# Mutating a nanobody against an Ada metal-binding domain protein

The target is a bacterial Ada DNA repair metal-binding domain-containing protein, or possibly one domain of it.

Target sequence: MTSPDPTPKLYQLVGPDGTRYSSPDKGTLGGYRKERRYGRLDCKAARRALATGRGYEQQRVFFADEAAAIAAGYRPCAVCMPEAYKAWKTKG

Starting nanobody sequence: QVQLQESGGGLVQAGGSLRLSCAASGNISHDNLTGWYRQAPGKERELVAGIHYRGITFYADSVKGRFTISRDNAKNTVYLQMNSLKPEDTAVYYCAVREYDGSGGYRFKSYWGQGTQVTVSS

Here is the predicted structure of the unmutated complex.
Amino acid sequence: MTSPDPTPKLYQLVGPDGTRYSSPDKGTLGGYRKERRYGRLDCKAARRALATGRGYEQQRVFFADEAAAIAAGYRPCAVCMPEAYKAWKTKG
Amino acid sequence: QVQLQESGGGLVQAGGSLRLSCAASGNISHDNLTGWYRQAPGKERELVAGIHYRGITFYADSVKGRFTISRDNAKNTVYLQMNSLKPEDTAVYYCAVREYDGSGGYRFKSYWGQGTQVTVSS
Repeated sequence: MTSPDPTPKLYQLVGPDGTRYSSPDKGTLGGYRKERRYGRLDCKAARRALATGRGYEQQRVFFADEAAAIAAGYRPCAVCMPEAYKAWKTKG
Repeated sequence: QVQLQESGGGLVQAGGSLRLSCAASGNISHDNLTGWYRQAPGKERELVAGIHYRGITFYADSVKGRFTISRDNAKNTVYLQMNSLKPEDTAVYYCAVREYDGSGGYRFKSYWGQGTQVTVSS
């Protein structure tokens, strides 16, 4: 190994209390804070929204895991996580 | 306007238990997150446990299995039951409520209590 990366990229994550923090680790789930929605990192709807450049990226956040997203009051994406969404609706 | 009052702190021997209470005056919308935080001298404030209005709970790894958060909606009170206390649990414990606005988005107003001291002697 000749050298490490000089500066790691920082991501904006949301903790279980709803507050944001910076981390070099992206986490395992993505989020859209304007509607408190979370979903898979590979969600096609989220990737399309990012590609349009209409402000979605400014609202993009990430979660270490699903427990953090749920604790922060985010709901699962009905498109990429339909079973989690059905479970969330039943409890609501 | 919401005001929070913590109670239940004190001095306790290691291995002992305490129950903290966070009583709210006024109405809190049900779209809220209520949490207990602690701050030891020279350290940053950390989230210890939280409860979402849908009943979902969160615990920091350091307290999981020992602490339990619960809510009594009739009394507008959130509790933190603290068992198997250790000296490293010594801190000022703060209650906080994050009340989301009606937009359905991420914006919230935070209310903080004044704190209650917990001291665990070895």

The site combines a target loop bearing Pro16 and Asp17, a basic stretch from Arg33 to Arg36, and helical surfaces around Ile70 and Trp88. The nanobody meets it with its three complementarity-determining loops (CDR1, CDR2 and CDR3) and part of its framework. Numbering runs sequentially along each chain and follows no antibody scheme.

All structures and binding outcomes here are computed predictions, not measurements. Each mutant changes one nanobody residue in the best design so far, called the incumbent, and is compared with that design.

## 1. Glutamine in place of Asp31

Asp31, in CDR1, forms a salt bridge with target Arg36. Glutamine is longer and uncharged.

With glutamine installed, the nanobody is predicted to be a far inferior binder. No reliable pose emerges, but the likely cost is the loss of a well-placed charge partner for Arg36.

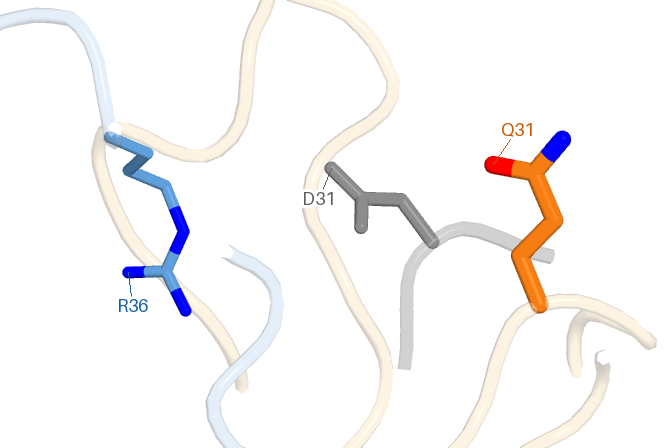
Glutamine (orange) in place of Asp31 (gray), with target Arg36 in blue. Dashes in these pictures mark polar contacts in a single prediction; the discussion ignores those that don't recur across predictions.

## 2. Glutamate in place of Asp31

Glutamate keeps the negative charge that Asp31 offers target Arg36 but carries it one methylene farther out.

Introducing it is predicted to lower binding sharply. The complex cannot be modelled with confidence, though the outcome suggests that the carboxylate's position matters as well as its charge.

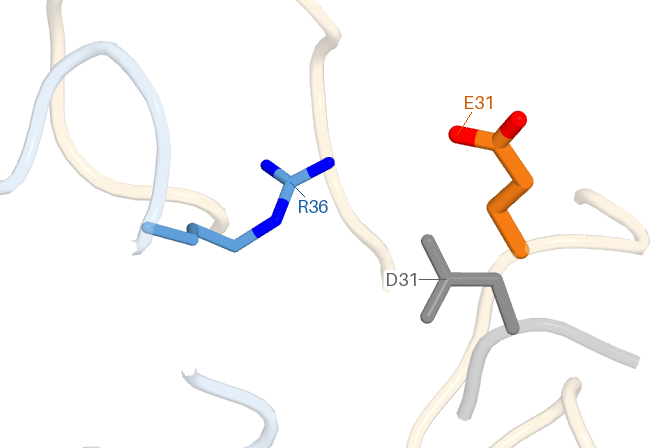
Glutamate in place of Asp31, with target Arg36.

## 3. Tryptophan in place of Phe108

Phe108, in CDR3, rests against target Gly18. Tryptophan offers a larger aromatic surface.

In short, the prediction is worse binding. The mutant has no dependable pose to inspect. Since glycine lets a ring lie close to the backbone, there may be little room for a bulkier one.

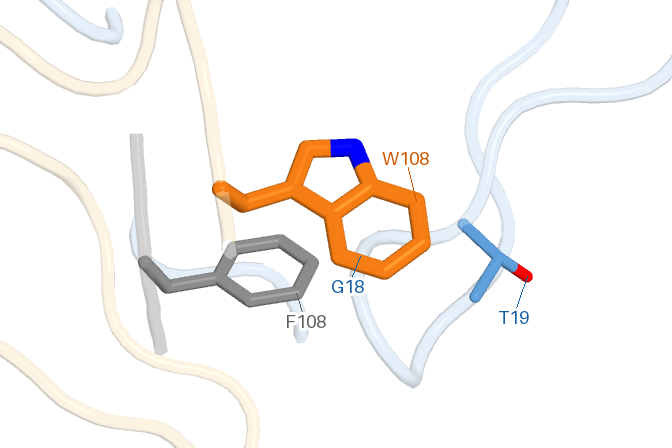
Tryptophan in place of Phe108, with target Gly18 and Thr19.

## 4. Tryptophan in place of Phe58

The same enlargement falls on Phe58 of CDR2, which touches target Pro16.

Of the two designs, the better predicted binder is the mutant, which becomes the incumbent. Trp58 keeps the proline contact and also reaches target Ala67 and Ala71. Its indole probably covers a nonpolar helical patch that the phenyl ring cannot span.

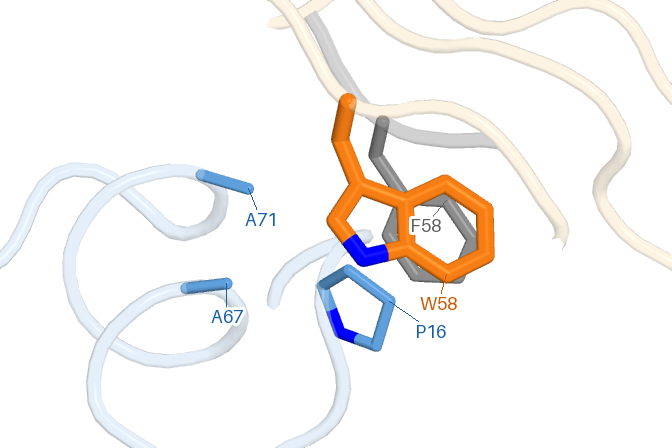
Tryptophan in place of Phe58, with target Pro16, Ala67 and Ala71.

## 5. Aspartate in place of Ile56

Ile56, also in CDR2, makes a hydrophobic contact with target Ile70. Aspartate is smaller and negatively charged.

This mutation helps predicted binding and is carried forward. Asp56 still touches Ile70 and now lies against target Lys91, forming a salt bridge. Elsewhere, nanobody Tyr106 gains a backbone hydrogen bond with target Arg33, while nanobody Phe108 leaves target Thr19. A polar side chain plausibly suits the lysine's surroundings, although this comparison cannot separate polarity from charge.

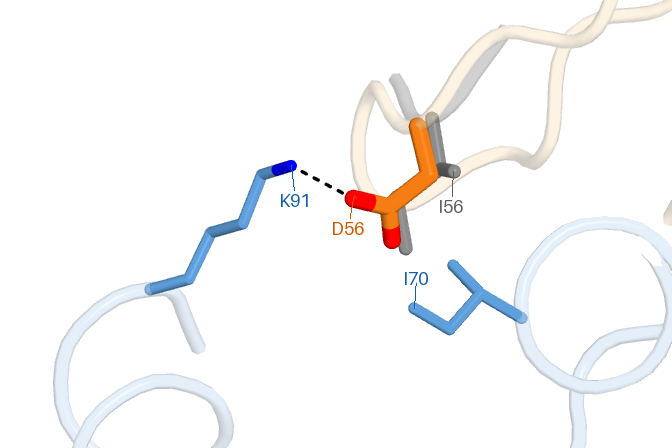
Aspartate in place of Ile56, with target Ile70 and Lys91.

## 6. Glutamine in place of Arg54

Arg54 of CDR2 lies against target Trp88 and Gly92 and hydrogen-bonds to the Trp88 backbone. Glutamine can also donate hydrogen bonds but is shorter and neutral.

With glutamine installed, the nanobody is expected to be a much poorer binder. Its placement is too uncertain to assign contacts. Arginine's reach and broad guanidinium group may be needed to engage this end of the target.

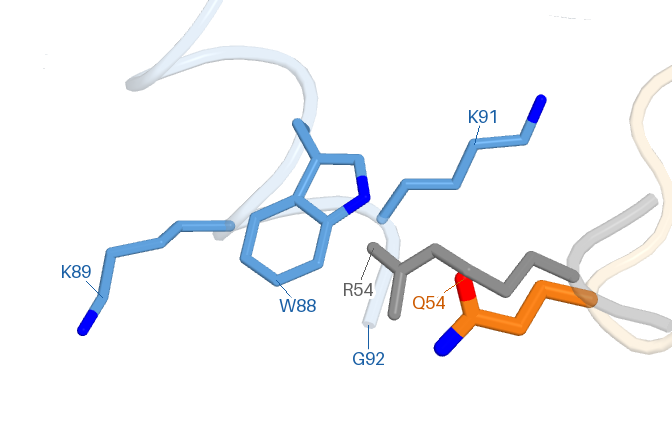
Glutamine in place of Arg54, laid onto the incumbent's pose, with target Trp88, Lys89, Lys91 and Gly92.

## 7. Asparagine in place of Asp56

Asp56 touches target Ile70 and pairs with target Lys91. Asparagine has nearly the same shape without the charge.

Introducing it leaves predicted binding about the same, and the incumbent keeps aspartate. Asn56 retains the Ile70 contact but loses Lys91. The salt bridge therefore seems dispensable, and the earlier gain may come from having a small polar residue here.

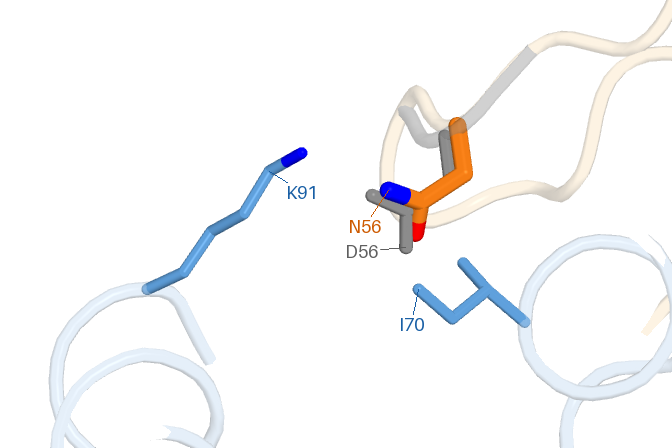
Asparagine in place of Asp56, with target Ile70 and Lys91.

## 8. Phenylalanine in place of Leu33

Leu33, in CDR1, sits against target Asp17 and Ala72. Phenylalanine exchanges its branched side chain for a flat ring.

The forecast is better binding, and the mutation joins the incumbent. Phe33 keeps Asp17 and trades Ala72 for target Pro16 and Ala71, while nanobody Arg54 loses touch with target Gly92. Because nanobody Trp58 also meets Pro16 and Ala71, the rings probably form a more continuous cover over this patch.

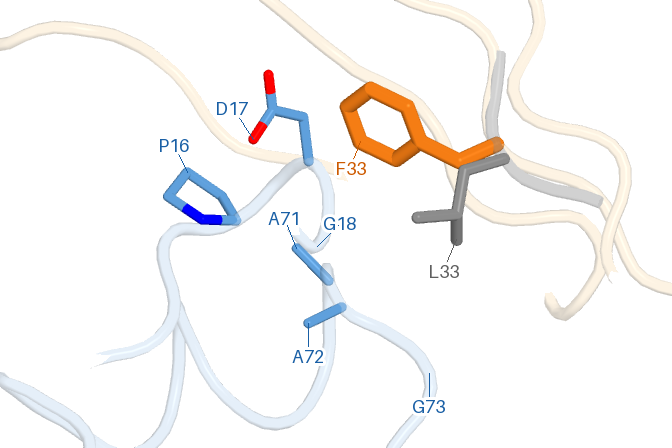
Phenylalanine in place of Leu33, with target Pro16 to Gly18 and Ala71 to Gly73.

## 9. Methionine in place of Tyr100

Tyr100 of CDR3 leans on target Arg36 and hydrogen-bonds to the backbone of target Ala72. Methionine is flexible and largely nonpolar.

Between incumbent and mutant, the better predicted binder is the incumbent. Met100 touches target Asp17 instead, and nanobody Arg98 also settles against that residue. Nanobody Gly105 loses its hydrogen bond to Arg36, and nanobody Phe108 leaves target Gly18. The tyrosine ring may help seat CDR3 against the arginine.

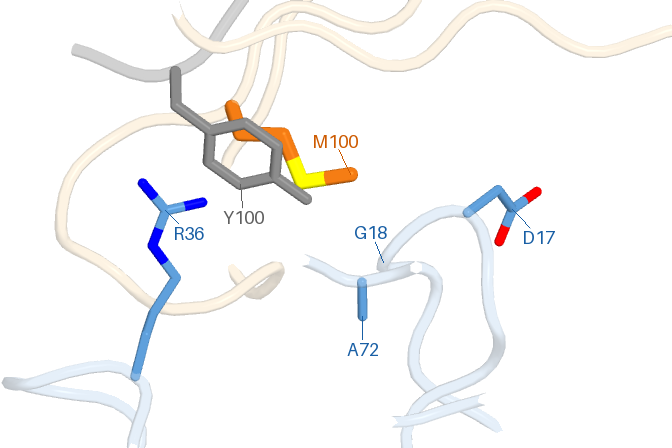
Methionine in place of Tyr100, with target Asp17, Gly18, Arg36 and Ala72.

## 10. Proline in place of Gly105

The backbone of Gly105, in CDR3, hydrogen-bonds to target Arg36. Proline restricts the shapes a backbone can adopt.

For this nanobody, the mutation hinders predicted binding. Pro105 and its neighbour Tyr106 touch target Lys34, and nanobody Arg98 presses against target Asp17, but the bond to Arg36 disappears. Proline probably disfavors the loop geometry that bond requires.

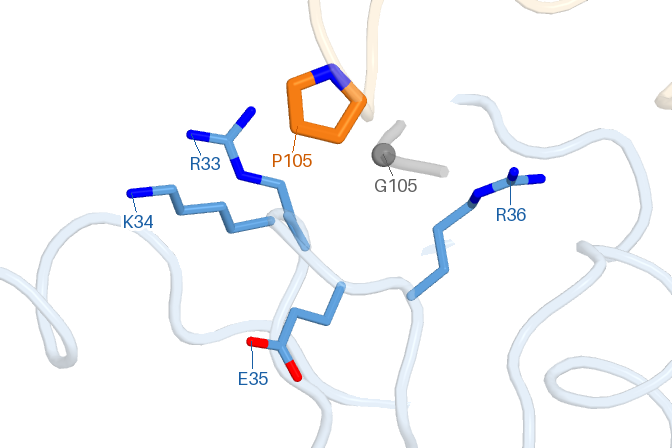
Proline in place of Gly105, with target Arg33, Lys34, Glu35 and Arg36.

## 11. Proline in place of Gly104

The adjacent Gly104 only grazes target Lys34, Glu35 and Arg36.

With proline installed here, the nanobody is modelled as an inferior binder. Pro104 and nanobody Tyr106 meet Lys34, and nanobody Arg98 gains hydrogen bonds to target Thr19 and the Asp17 backbone. However, nanobody Gly105 loses its bond to Arg36, and Tyr106 no longer rests on target Arg33. A glycine with little direct contact may still let its neighbours reach their partners.

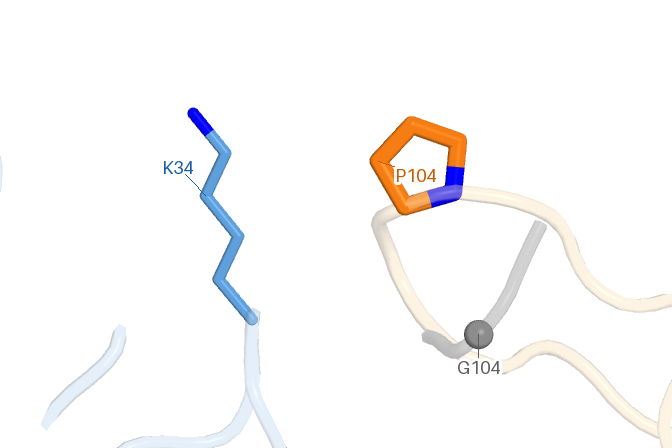
Proline in place of Gly104, with the incumbent laid onto the mutant's pose and target Lys34 drawn.

## 12. Histidine in place of Tyr100

Tyr100 spans target Arg36 and the backbone of target Ala72. Histidine supplies a smaller, more polar ring.

Introducing it lowers predicted binding. His100 touches Arg36 and hydrogen-bonds to it, but the link to Ala72 is gone. Added contacts from nanobody Arg54 to target Gly92 and from nanobody Arg98 to target Asp17 do not compensate. The smaller ring seems to fill tyrosine's role only partly.

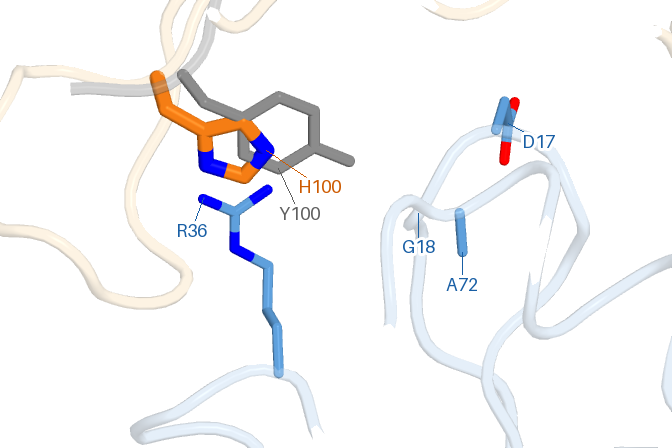
Histidine in place of Tyr100, with target Asp17, Gly18, Arg36 and Ala72.

## 13. Arginine in place of Tyr100

Arginine puts a long, positive side chain where tyrosine meets target Arg36 and Ala72.

In brief, the prediction is far worse binding. Arg100 lies against Arg36, bringing like charges together. Nanobody Arg98 touches target Asp17 but loses their salt bridge, and nanobody Gly105 loses its bond to Arg36. Repulsion probably unsettles CDR3, outweighing new contacts between nanobody Arg54 and target Gly92.

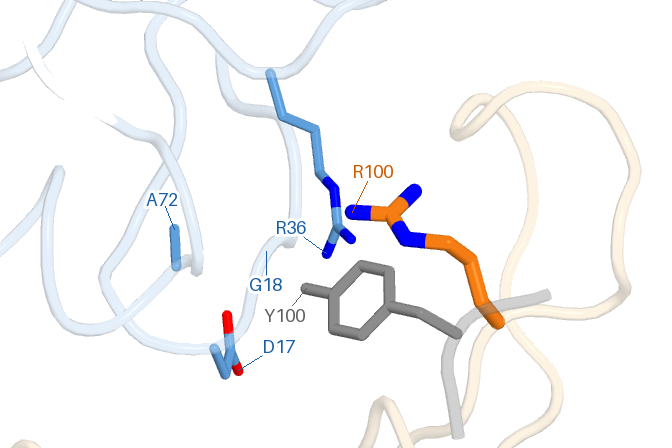
Arginine in place of Tyr100, with target Asp17, Gly18, Arg36 and Ala72.

## 14. Valine in place of Tyr100

Valine, short and branched at its beta carbon, replaces the side chain that reaches target Arg36 and Ala72.

Of the two designs, the incumbent is by far the better predicted binder. Val100 scarcely brushes Arg36, and the only gain elsewhere is nanobody Arg54 touching target Gly92. Valine appears too short to occupy the ring's space.

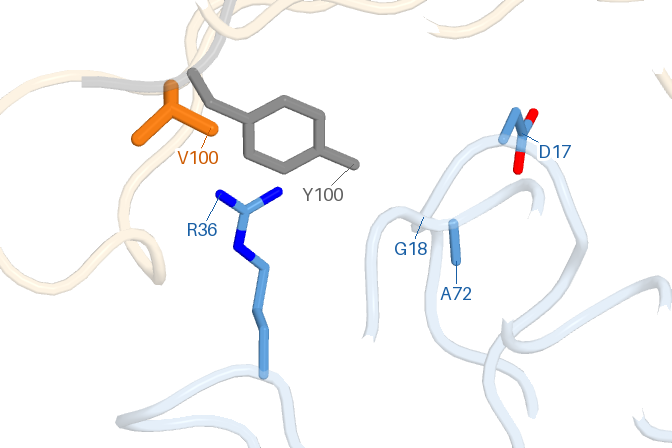
Valine in place of Tyr100, with target Asp17, Gly18, Arg36 and Ala72.

## 15. Serine in place of Asp31

Serine offers a small hydroxyl group where Asp31 forms its salt bridge with target Arg36.

The mutation severely hinders predicted binding. Ser31 finds no lasting partner, although nanobody Leu47 and Arg98 gain contact with target Asp17, and nanobody Arg54 bonds to the backbone of target Gly92. Taken with glutamine and glutamate, this suggests that position 31 needs both aspartate's charge and its length.

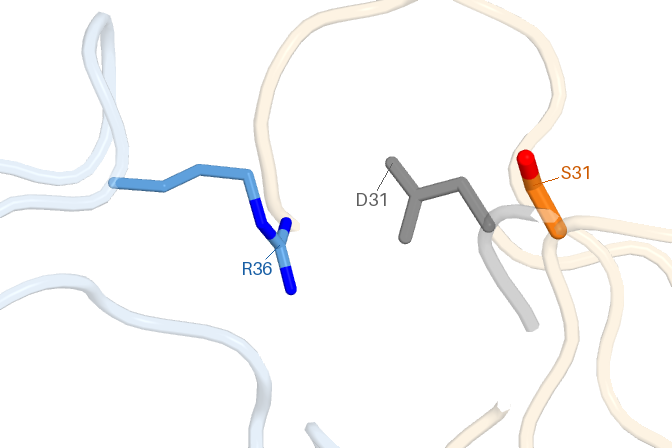
Serine in place of Asp31, with target Arg36.

## 16. Isoleucine in place of Tyr100

Isoleucine brings one more carbon than valine to the position where tyrosine engages target Arg36 and Ala72.

With it installed, the nanobody is predicted to be a far weaker binder. Ile100 makes no consistent contact, and the salt bridge from nanobody Asp31 to Arg36 is lost. Nanobody Tyr106 shifts its packing from target Arg33 to Asp17 and Gly18, while nanobody Phe108 leaves Gly18. Hydrophobicity alone apparently cannot replace a flat ring beside the arginine.

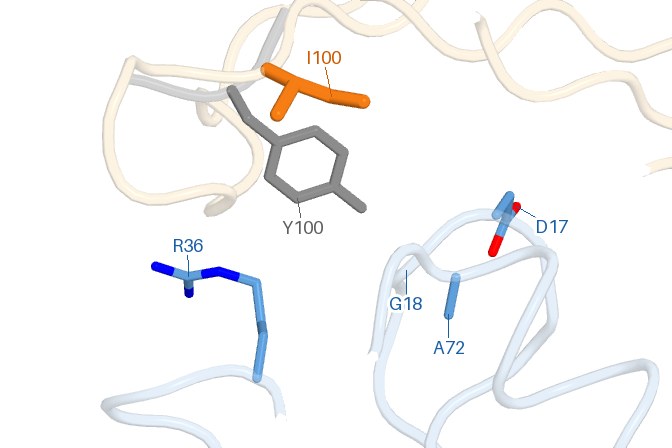
Isoleucine in place of Tyr100, with target Asp17, Gly18, Arg36 and Ala72.

## 17. Asparagine in place of Gly105

Gly105 bonds to target Arg36 through its backbone. Asparagine adds a polar side chain.

Introducing it leaves predicted binding essentially intact, and the incumbent keeps glycine. Asn105 preserves the bond and touches target Lys34, perhaps because asparagine tolerates many glycine-like conformations. Nanobody Arg98 gains a hydrogen bond to target Thr19, while nanobody Tyr100 loses its bond to target Ala72, so that bond alone is unlikely to explain tyrosine's value.

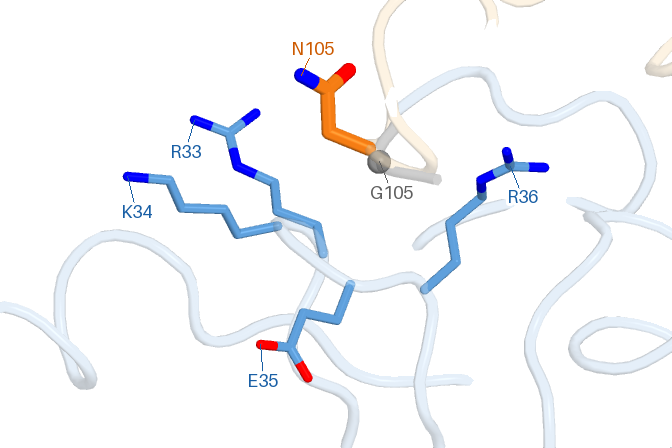
Asparagine in place of Gly105, with target Arg33, Lys34, Glu35 and Arg36.

## The final design

The best design carries phenylalanine in place of Leu33, aspartate in place of Ile56 and tryptophan in place of Phe58. It is predicted to bind far better than the starting nanobody, with moderate confidence in the modelled interface.

Final sequence: QVQLQESGGGLVQAGGSLRLSCAASGNISHDNFTGWYRQAPGKERELVAGIHYRGDTWYADSVKGRFTISRDNAKNTVYLQMNSLKPEDTAVYYCAVREYDGSGGYRFKSYWGQGTQVTVSS

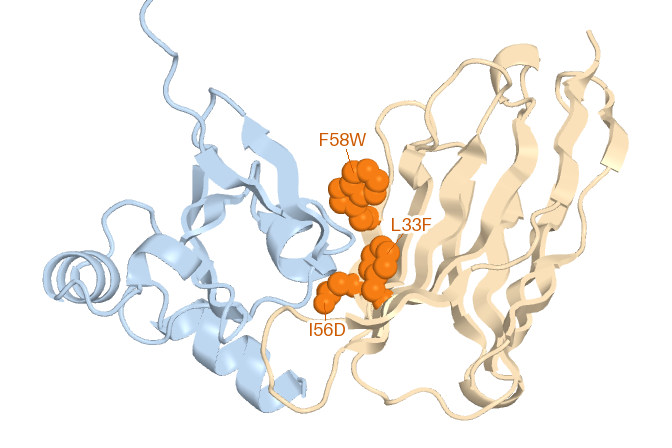
The whole final complex, with the target pale blue, the nanobody pale orange and the side chains that differ from the start as orange spheres.

## What this target wants from a binder

The predictions favor surrounding target Arg36 with aspartate at nanobody position 31, tyrosine at 100 and a backbone hydrogen bond from 105, where glycine or asparagine serves. They also favor aromatic cover over target Pro16 and Ala71, supplied by phenylalanine at 33 and tryptophan at 58. Near the target's C terminus, they prefer arginine at nanobody position 54 and a small polar residue, charged or neutral, at 56.

In the final model, nanobody Tyr37 and Arg98 engage target Asp17, while nanobody Leu47, His52 and Tyr106 meet target Pro16, Gly73 and Arg33, respectively. No mutant tests these positions, so their preferences remain unknown.

The predictions disfavor lengthening or neutralizing the nanobody's Asp31, exchanging its Arg54 for glutamine, and putting a positive or beta-branched aliphatic side chain at 100. Less severely, they disfavor methionine or histidine at 100, proline at 104 or 105, and tryptophan at 108. Larger rings appear to help where they can reach more of the target's nonpolar surface.